The nanobody covered a mostly helical surface on subunit IIA of the PTS lactose/cellobiose transporter from Latilactobacillus curvatus. Aromatic and aliphatic side chains lay along this surface, with an adjoining loop and several acidic residues nearby. All structures were models, and every effect on binding was predicted from their interfaces rather than measured.

The target sequence was: MENMEEISFNIITYSGQAKANVMAAIDASRKFTGDKAEIEALVTEARNHLKTAQESHFKVLSQYAKDQVNIIDPLYMHAEDQMMSAETFLDFANELIETNIALYELRGRLK

The starting nanobody was: QVQLVESGGGLAKPGGSLRLSCVATGTFSRRLLMGWYRQAPGKDRELVAEIFYYGMTNYADSVKGRFTISRDDAKNAVYLQMSDLKSEDTAVYYCNILVSRRARGGRIFRAYWGQGTRVTVSS

Residues were numbered sequentially along each chain, not by an antibody scheme. At the start, the binder's CDR2 lay over target H57 and F58, while CDR3 reached target L61, Y64, the loop around I71, and the acidic E80 and D81. Each step made swaps in the best binder so far, called the template, and was compared with it.

The first step, L33A/A111D, was predicted to destabilize the complex severely. No reliable binding arrangement emerged, so the new contacts could not be read. In CDR1, L33 had lain at the fringe of target F58 and L61, and in CDR3, A111 had rested against target Q68. Either the loss of bulk or the added charge could have been responsible.

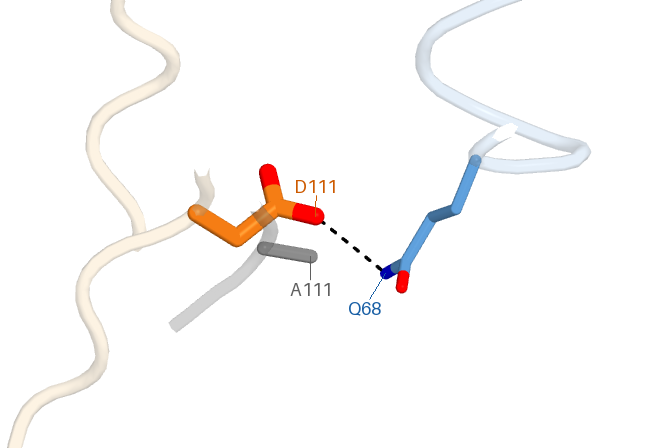
A111D is shown near target Q68, with the old side chain gray, the new one orange and target residues blue, as in all close-ups. Dashes in these pictures mark polar contacts in a single prediction; only those that persist from model to model count as bonds in the text.

Y54R/F109Y came out ahead in the prediction and became the template. In CDR2, Y54 had touched and hydrogen-bonded to target Q54, H57 and F58, whereas the arginine lay against target E87 and formed a salt bridge with D91. In CDR3, Y109 kept the phenylalanine's contacts with target L61 and Y64, added Y76 and hydrogen-bonded to E80. Both swaps gave an acidic side chain a partner, a plausible source of the gain, although the whole binder also shifted.

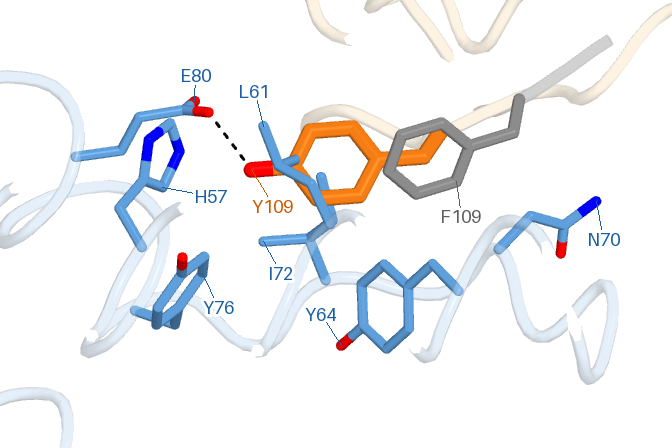
F109Y is shown among target L61, Y64, N70, Y76 and E80.

With S100R/R107Q, predicted binding improved again, and both CDR3 swaps were kept. S100 had made no lasting contact, but R100 formed the salt bridges to target E80 and D81 previously made by R107. Q107 stayed against target M77 and made a backbone hydrogen bond with I72. The acidic pair may have been better served from position 100, though neither swap was tested alone.

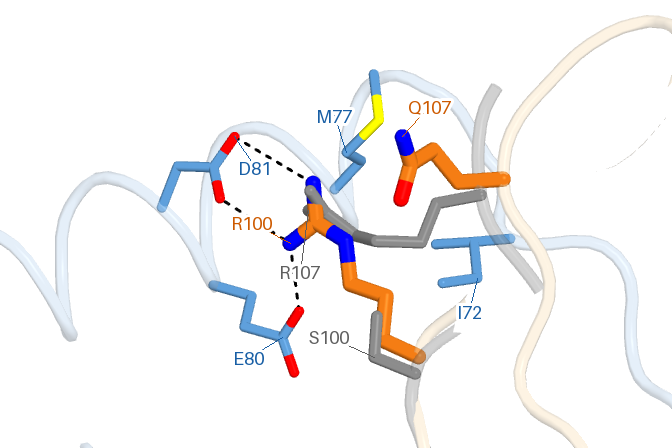
S100R and R107Q are shown with target I72, M77, E80 and D81.

M56L/T57I left predicted binding essentially unchanged and was not adopted. Leucine covered the same target residues as methionine, Q54, E55 and F58, while binder position 57 remained peripheral with either side chain.

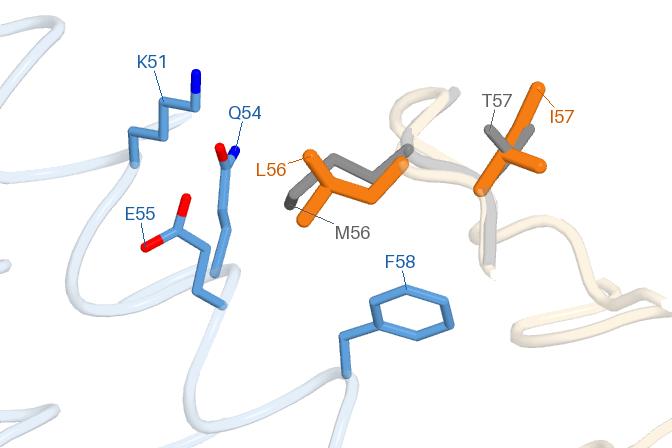
M56L and T57I are shown beside target K51, Q54, E55 and F58.

The predicted effect of M56L/R110T was also neutral, so the template stood. Here L56 touched only target F58, while T110 gained a hydrogen bond to target N70 that the outlying arginine had lacked. Gains and losses across the interface may have cancelled.

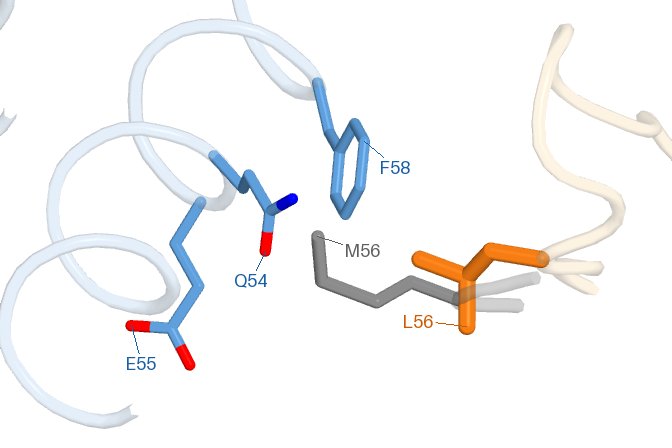
M56L is shown beside target Q54, E55 and F58.

R30E/Y109H was expected to reduce affinity sharply. Binder position 30 stayed at the margin, near target M84. H109 retained the hydrogen bond to target E80 but lost Y64, suggesting that the smaller, more polar ring filled the site less well. Reversing the charge at position 30 near an acidic surface may also have contributed.

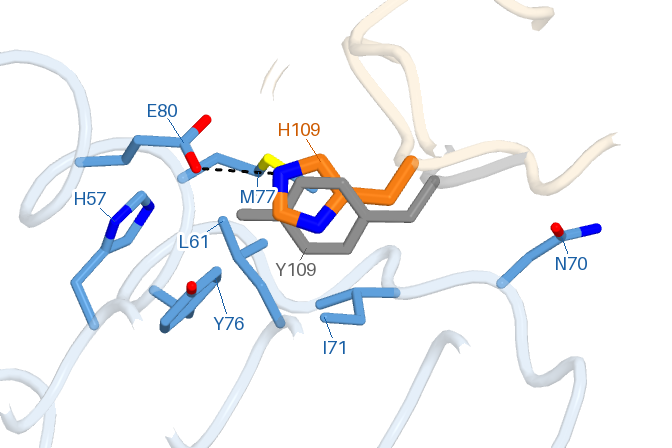
Y109H is shown among target L61, I71, Y76, M77 and E80.

T57R/R100Q/Y109F fell far behind in the prediction. R57 was as peripheral as the threonine had been. Q100 replaced the salt bridges to target E80 and D81 with a hydrogen bond to E80, and F109 kept its contacts with target L61, Y64 and Y76 but lacked the hydroxyl to bond with E80. The weakened pairing with these acids was the likely cost, even though binder R102 picked up D81.

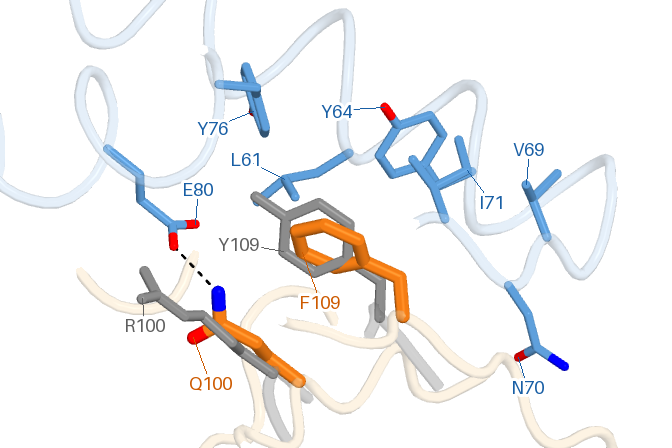
Y109F and R100Q are shown with target L61, Y64, Y76 and E80.

F52Y/Y53F made no appreciable difference to predicted binding and was set aside. In CDR2, Y52 added a hydrogen bond to target H57, while F53 lost the one to target E87 but still lay against M84 and E87. Either the changes balanced or neither hydroxyl mattered much.

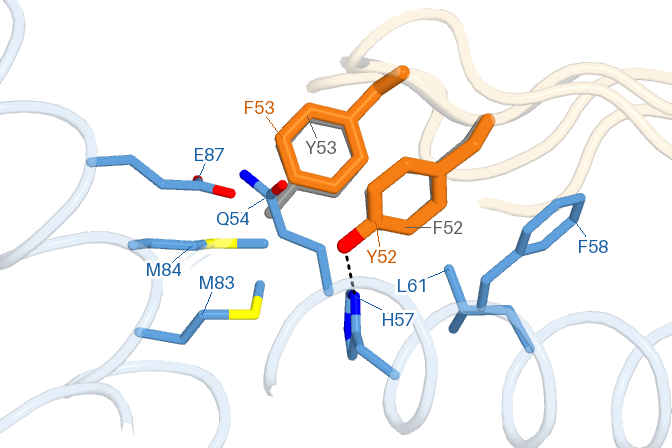
F52Y and Y53F are shown with target H57, F58, M84 and E87.

For Y53D/T57I, the predicted effect was negative. Aspartate gave up the tyrosine's contacts with target M84 and E87, and the neighboring binder R54 traded its salt bridge with target D91 for one with E87. Since T57I again lay at the edge and had been tolerated earlier, suspicion fell on replacing a ring with a short acid near a target glutamate.

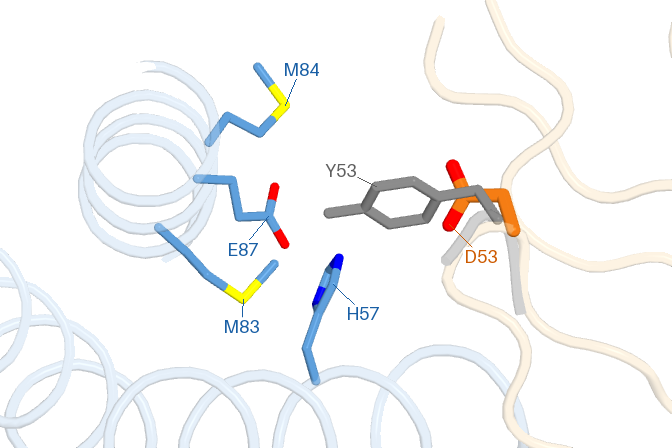
Y53D is shown near target H57, M83, M84 and E87.

F52S/M56L/L98V was predicted to stabilize the complex, and all three swaps entered the template. S52 kept only target F58 from the phenylalanine's wider footprint, L56 extended to target K51, and V98 in CDR3 kept target Y64 and A65 while releasing L61. Binder L32 gained target M84, and framework L47 gained target K66. In the new template, Y109 also hydrogen-bonded to target H57 and Y76. Smaller side chains may have let the surfaces settle together differently, but no single swap could be credited, and M56L had appeared in two neutral steps.

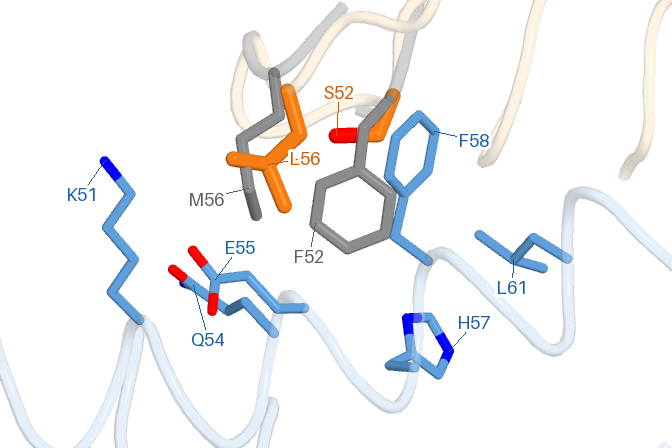
F52S and M56L are shown with target K51, Q54, E55, H57, F58 and L61.

G105N/Y109M reduced predicted binding. In CDR3, G105 had only grazed target I72, and N105 found no stable partner. M109 still touched target L61 and Y64 but lost the hydrogen bonds to H57, Y76 and E80, which suggested that hydrophobic bulk could do only part of the tyrosine's job.

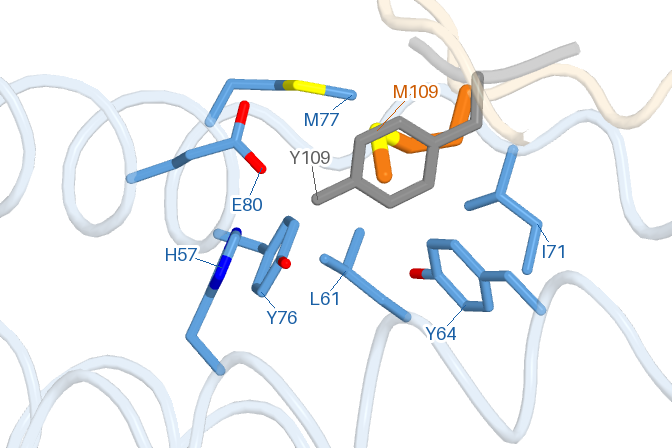
Y109M is shown among target H57, L61, Y64, Y76 and E80.

L33I/R110I came out behind in the prediction. I33 touched target F58 and L61 as leucine had, and binder position 110 remained marginal. Contacts with target M84, K66 and N70 were lost elsewhere, but those of the swapped residues did not explain the result.

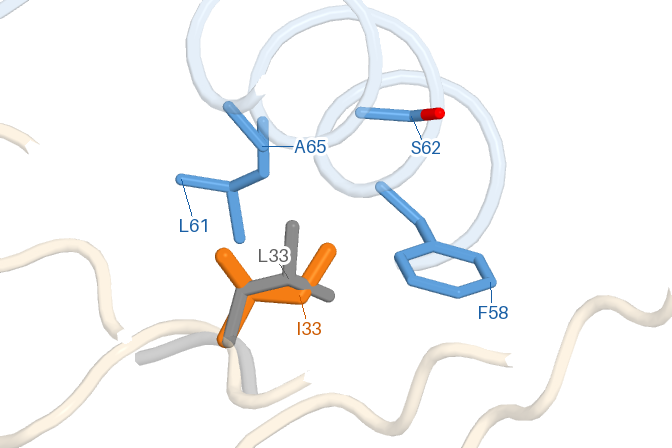
L33I is shown beside target F58, L61, S62 and A65.

After L33Y/S52T, predicted binding was about the same, and the template was retained. Y33 spread beyond target F58 and L61 to S62 and A65, while T52, like serine, touched F58. There was evidently room for a ring at position 33, but the wider coverage brought no net benefit.

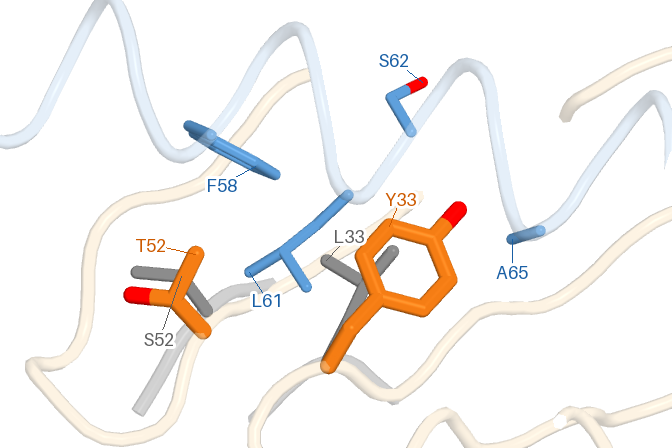
L33Y and S52T are shown with target F58, L61, S62 and A65.

E50M/I108V was predicted to destabilize the complex. In CDR2, methionine preserved the glutamate's contacts with target F58 and S62 but not its hydrogen bond to S62. In CDR3, valine kept the isoleucine's partners, target I71, Y76 and M77. The missing bond may have mattered, as may the loss of target K66 by framework Y37 and L47.

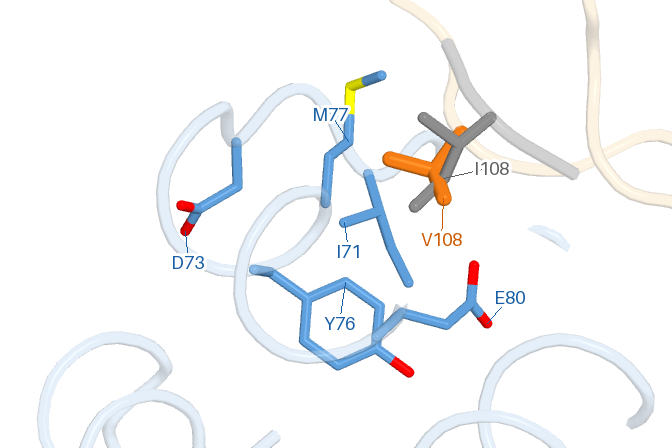
I108V is shown near target I71, Y76 and M77.

V98I/Y109S was expected to reduce affinity. I98 exchanged target Y64 for L61 while keeping A65. S109 touched only target I71, with a backbone hydrogen bond to it. Serine offered a hydroxyl but apparently lacked the reach to deliver it to the tyrosine's partners.

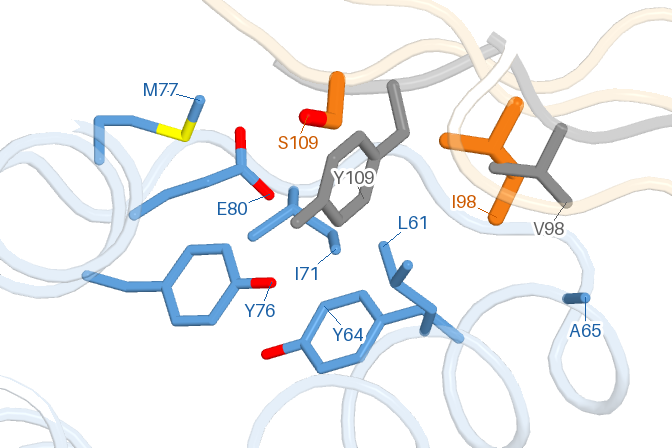
V98I and Y109S are shown with target L61, Y64, A65, I71 and E80.

The predicted effect of G106I/Y109K/A111P was strongly negative. I106 lost the glycine's faint contact with the target loop, while P111 kept target Q68 and added V69. K109 formed a salt bridge with target E80 but lost H57 and Y64, so charge did not appear to substitute for the ring. Removing a glycine and adding a proline could also have strained CDR3.

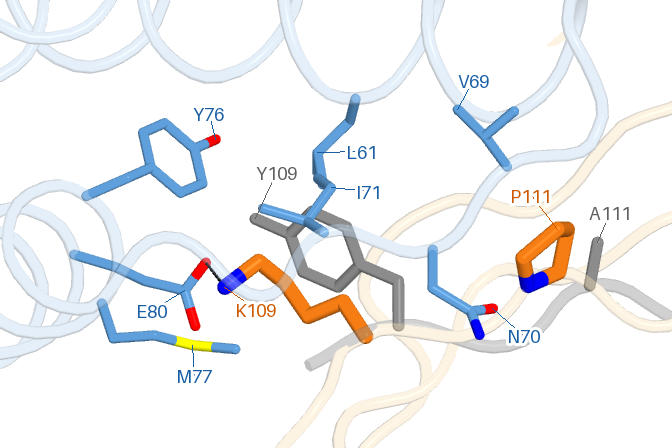
Y109K and A111P are shown with target L61, V69, I71, Y76 and E80.

Q107L/I108Y/Y109A greatly reduced predicted binding. L107 moved from target N70 to I72 and M77. Y108 kept target I71 but lost Y76, M77 and the backbone bond to I71, while A109 was left with target Y64 and a backbone bond to N70. Stripping the ring from position 109 probably left a gap that a tyrosine one position earlier did not fill.

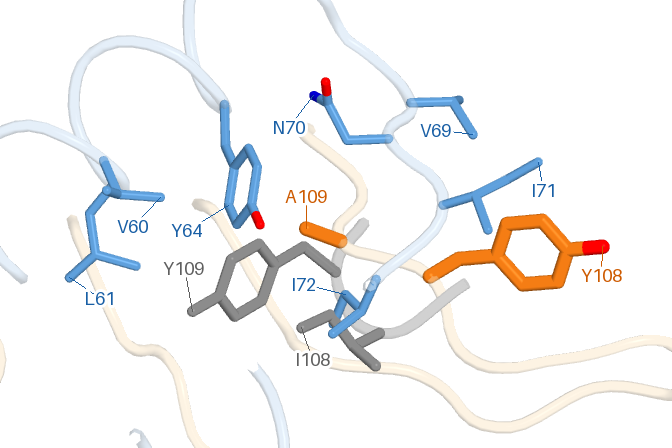
I108Y and Y109A are shown with target L61, Y64, N70, I71 and I72.

Y53S/L56I/Y109N came out behind in the prediction. S53 lost target M84 and E87, and I56 no longer reached target K51. N109 hydrogen-bonded to target E80 but gave up L61, Y64 and Y76. The loss of both aromatic surfaces was the most plausible cause.

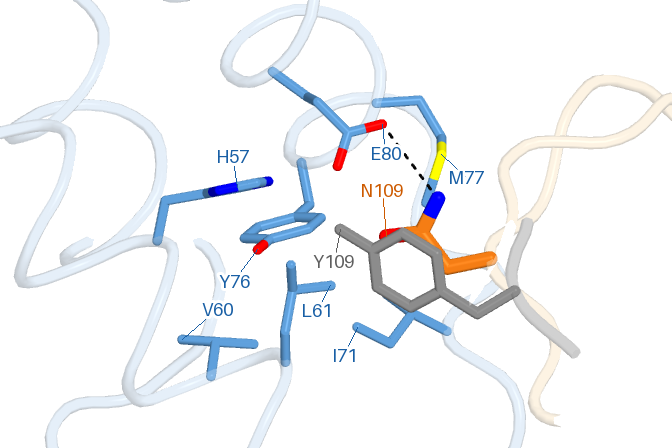
Y109N is shown among target H57, L61, I71, Y76, M77 and E80.

The best design overall was therefore the template from the tenth step, carrying F52S/Y54R/M56L/L98V/S100R/R107Q/F109Y. It came out far ahead of the starting nanobody in the prediction, with a confidently modelled interface.

Its sequence was: QVQLVESGGGLAKPGGSLRLSCVATGTFSRRLLMGWYRQAPGKDRELVAEISYRGLTNYADSVKGRFTISRDDAKNAVYLQMSDLKSEDTAVYYCNIVVRRRARGGQIYRAYWGQGTRVTVSS

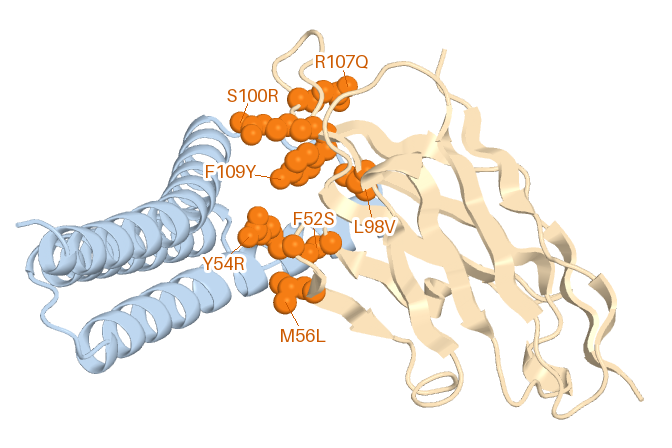
The final complex is shown with the target pale blue, the binder pale orange and the side chains that differ from the start as orange spheres.

Taken together, the predictions favored tyrosine at binder position 109, where a ring could lie among target L61, Y64 and Y76 while a hydroxyl reached E80. Every step that replaced this tyrosine fell behind, although each included other swaps. They also favored arginine at position 100, facing target E80 and D81, and at position 54, facing E87 and D91. Position 53 appeared to need a ring against target M84 and E87, with its hydroxyl less important.

Around target F58 and L61, the favored binder had leucine at positions 33 and 56, with tyrosine and methionine, respectively, also tolerated, and it needed no ring at position 52. Binder E50 hydrogen-bonded to target S62, V98 met Y64 and A65, and I108 held the target loop at I71, though their separate contributions remained unresolved. The predictions argued against short or acidic side chains at position 53, against removing the charge at position 100, and against replacements at position 109 that supplied only hydrophobic contact or only a polar group.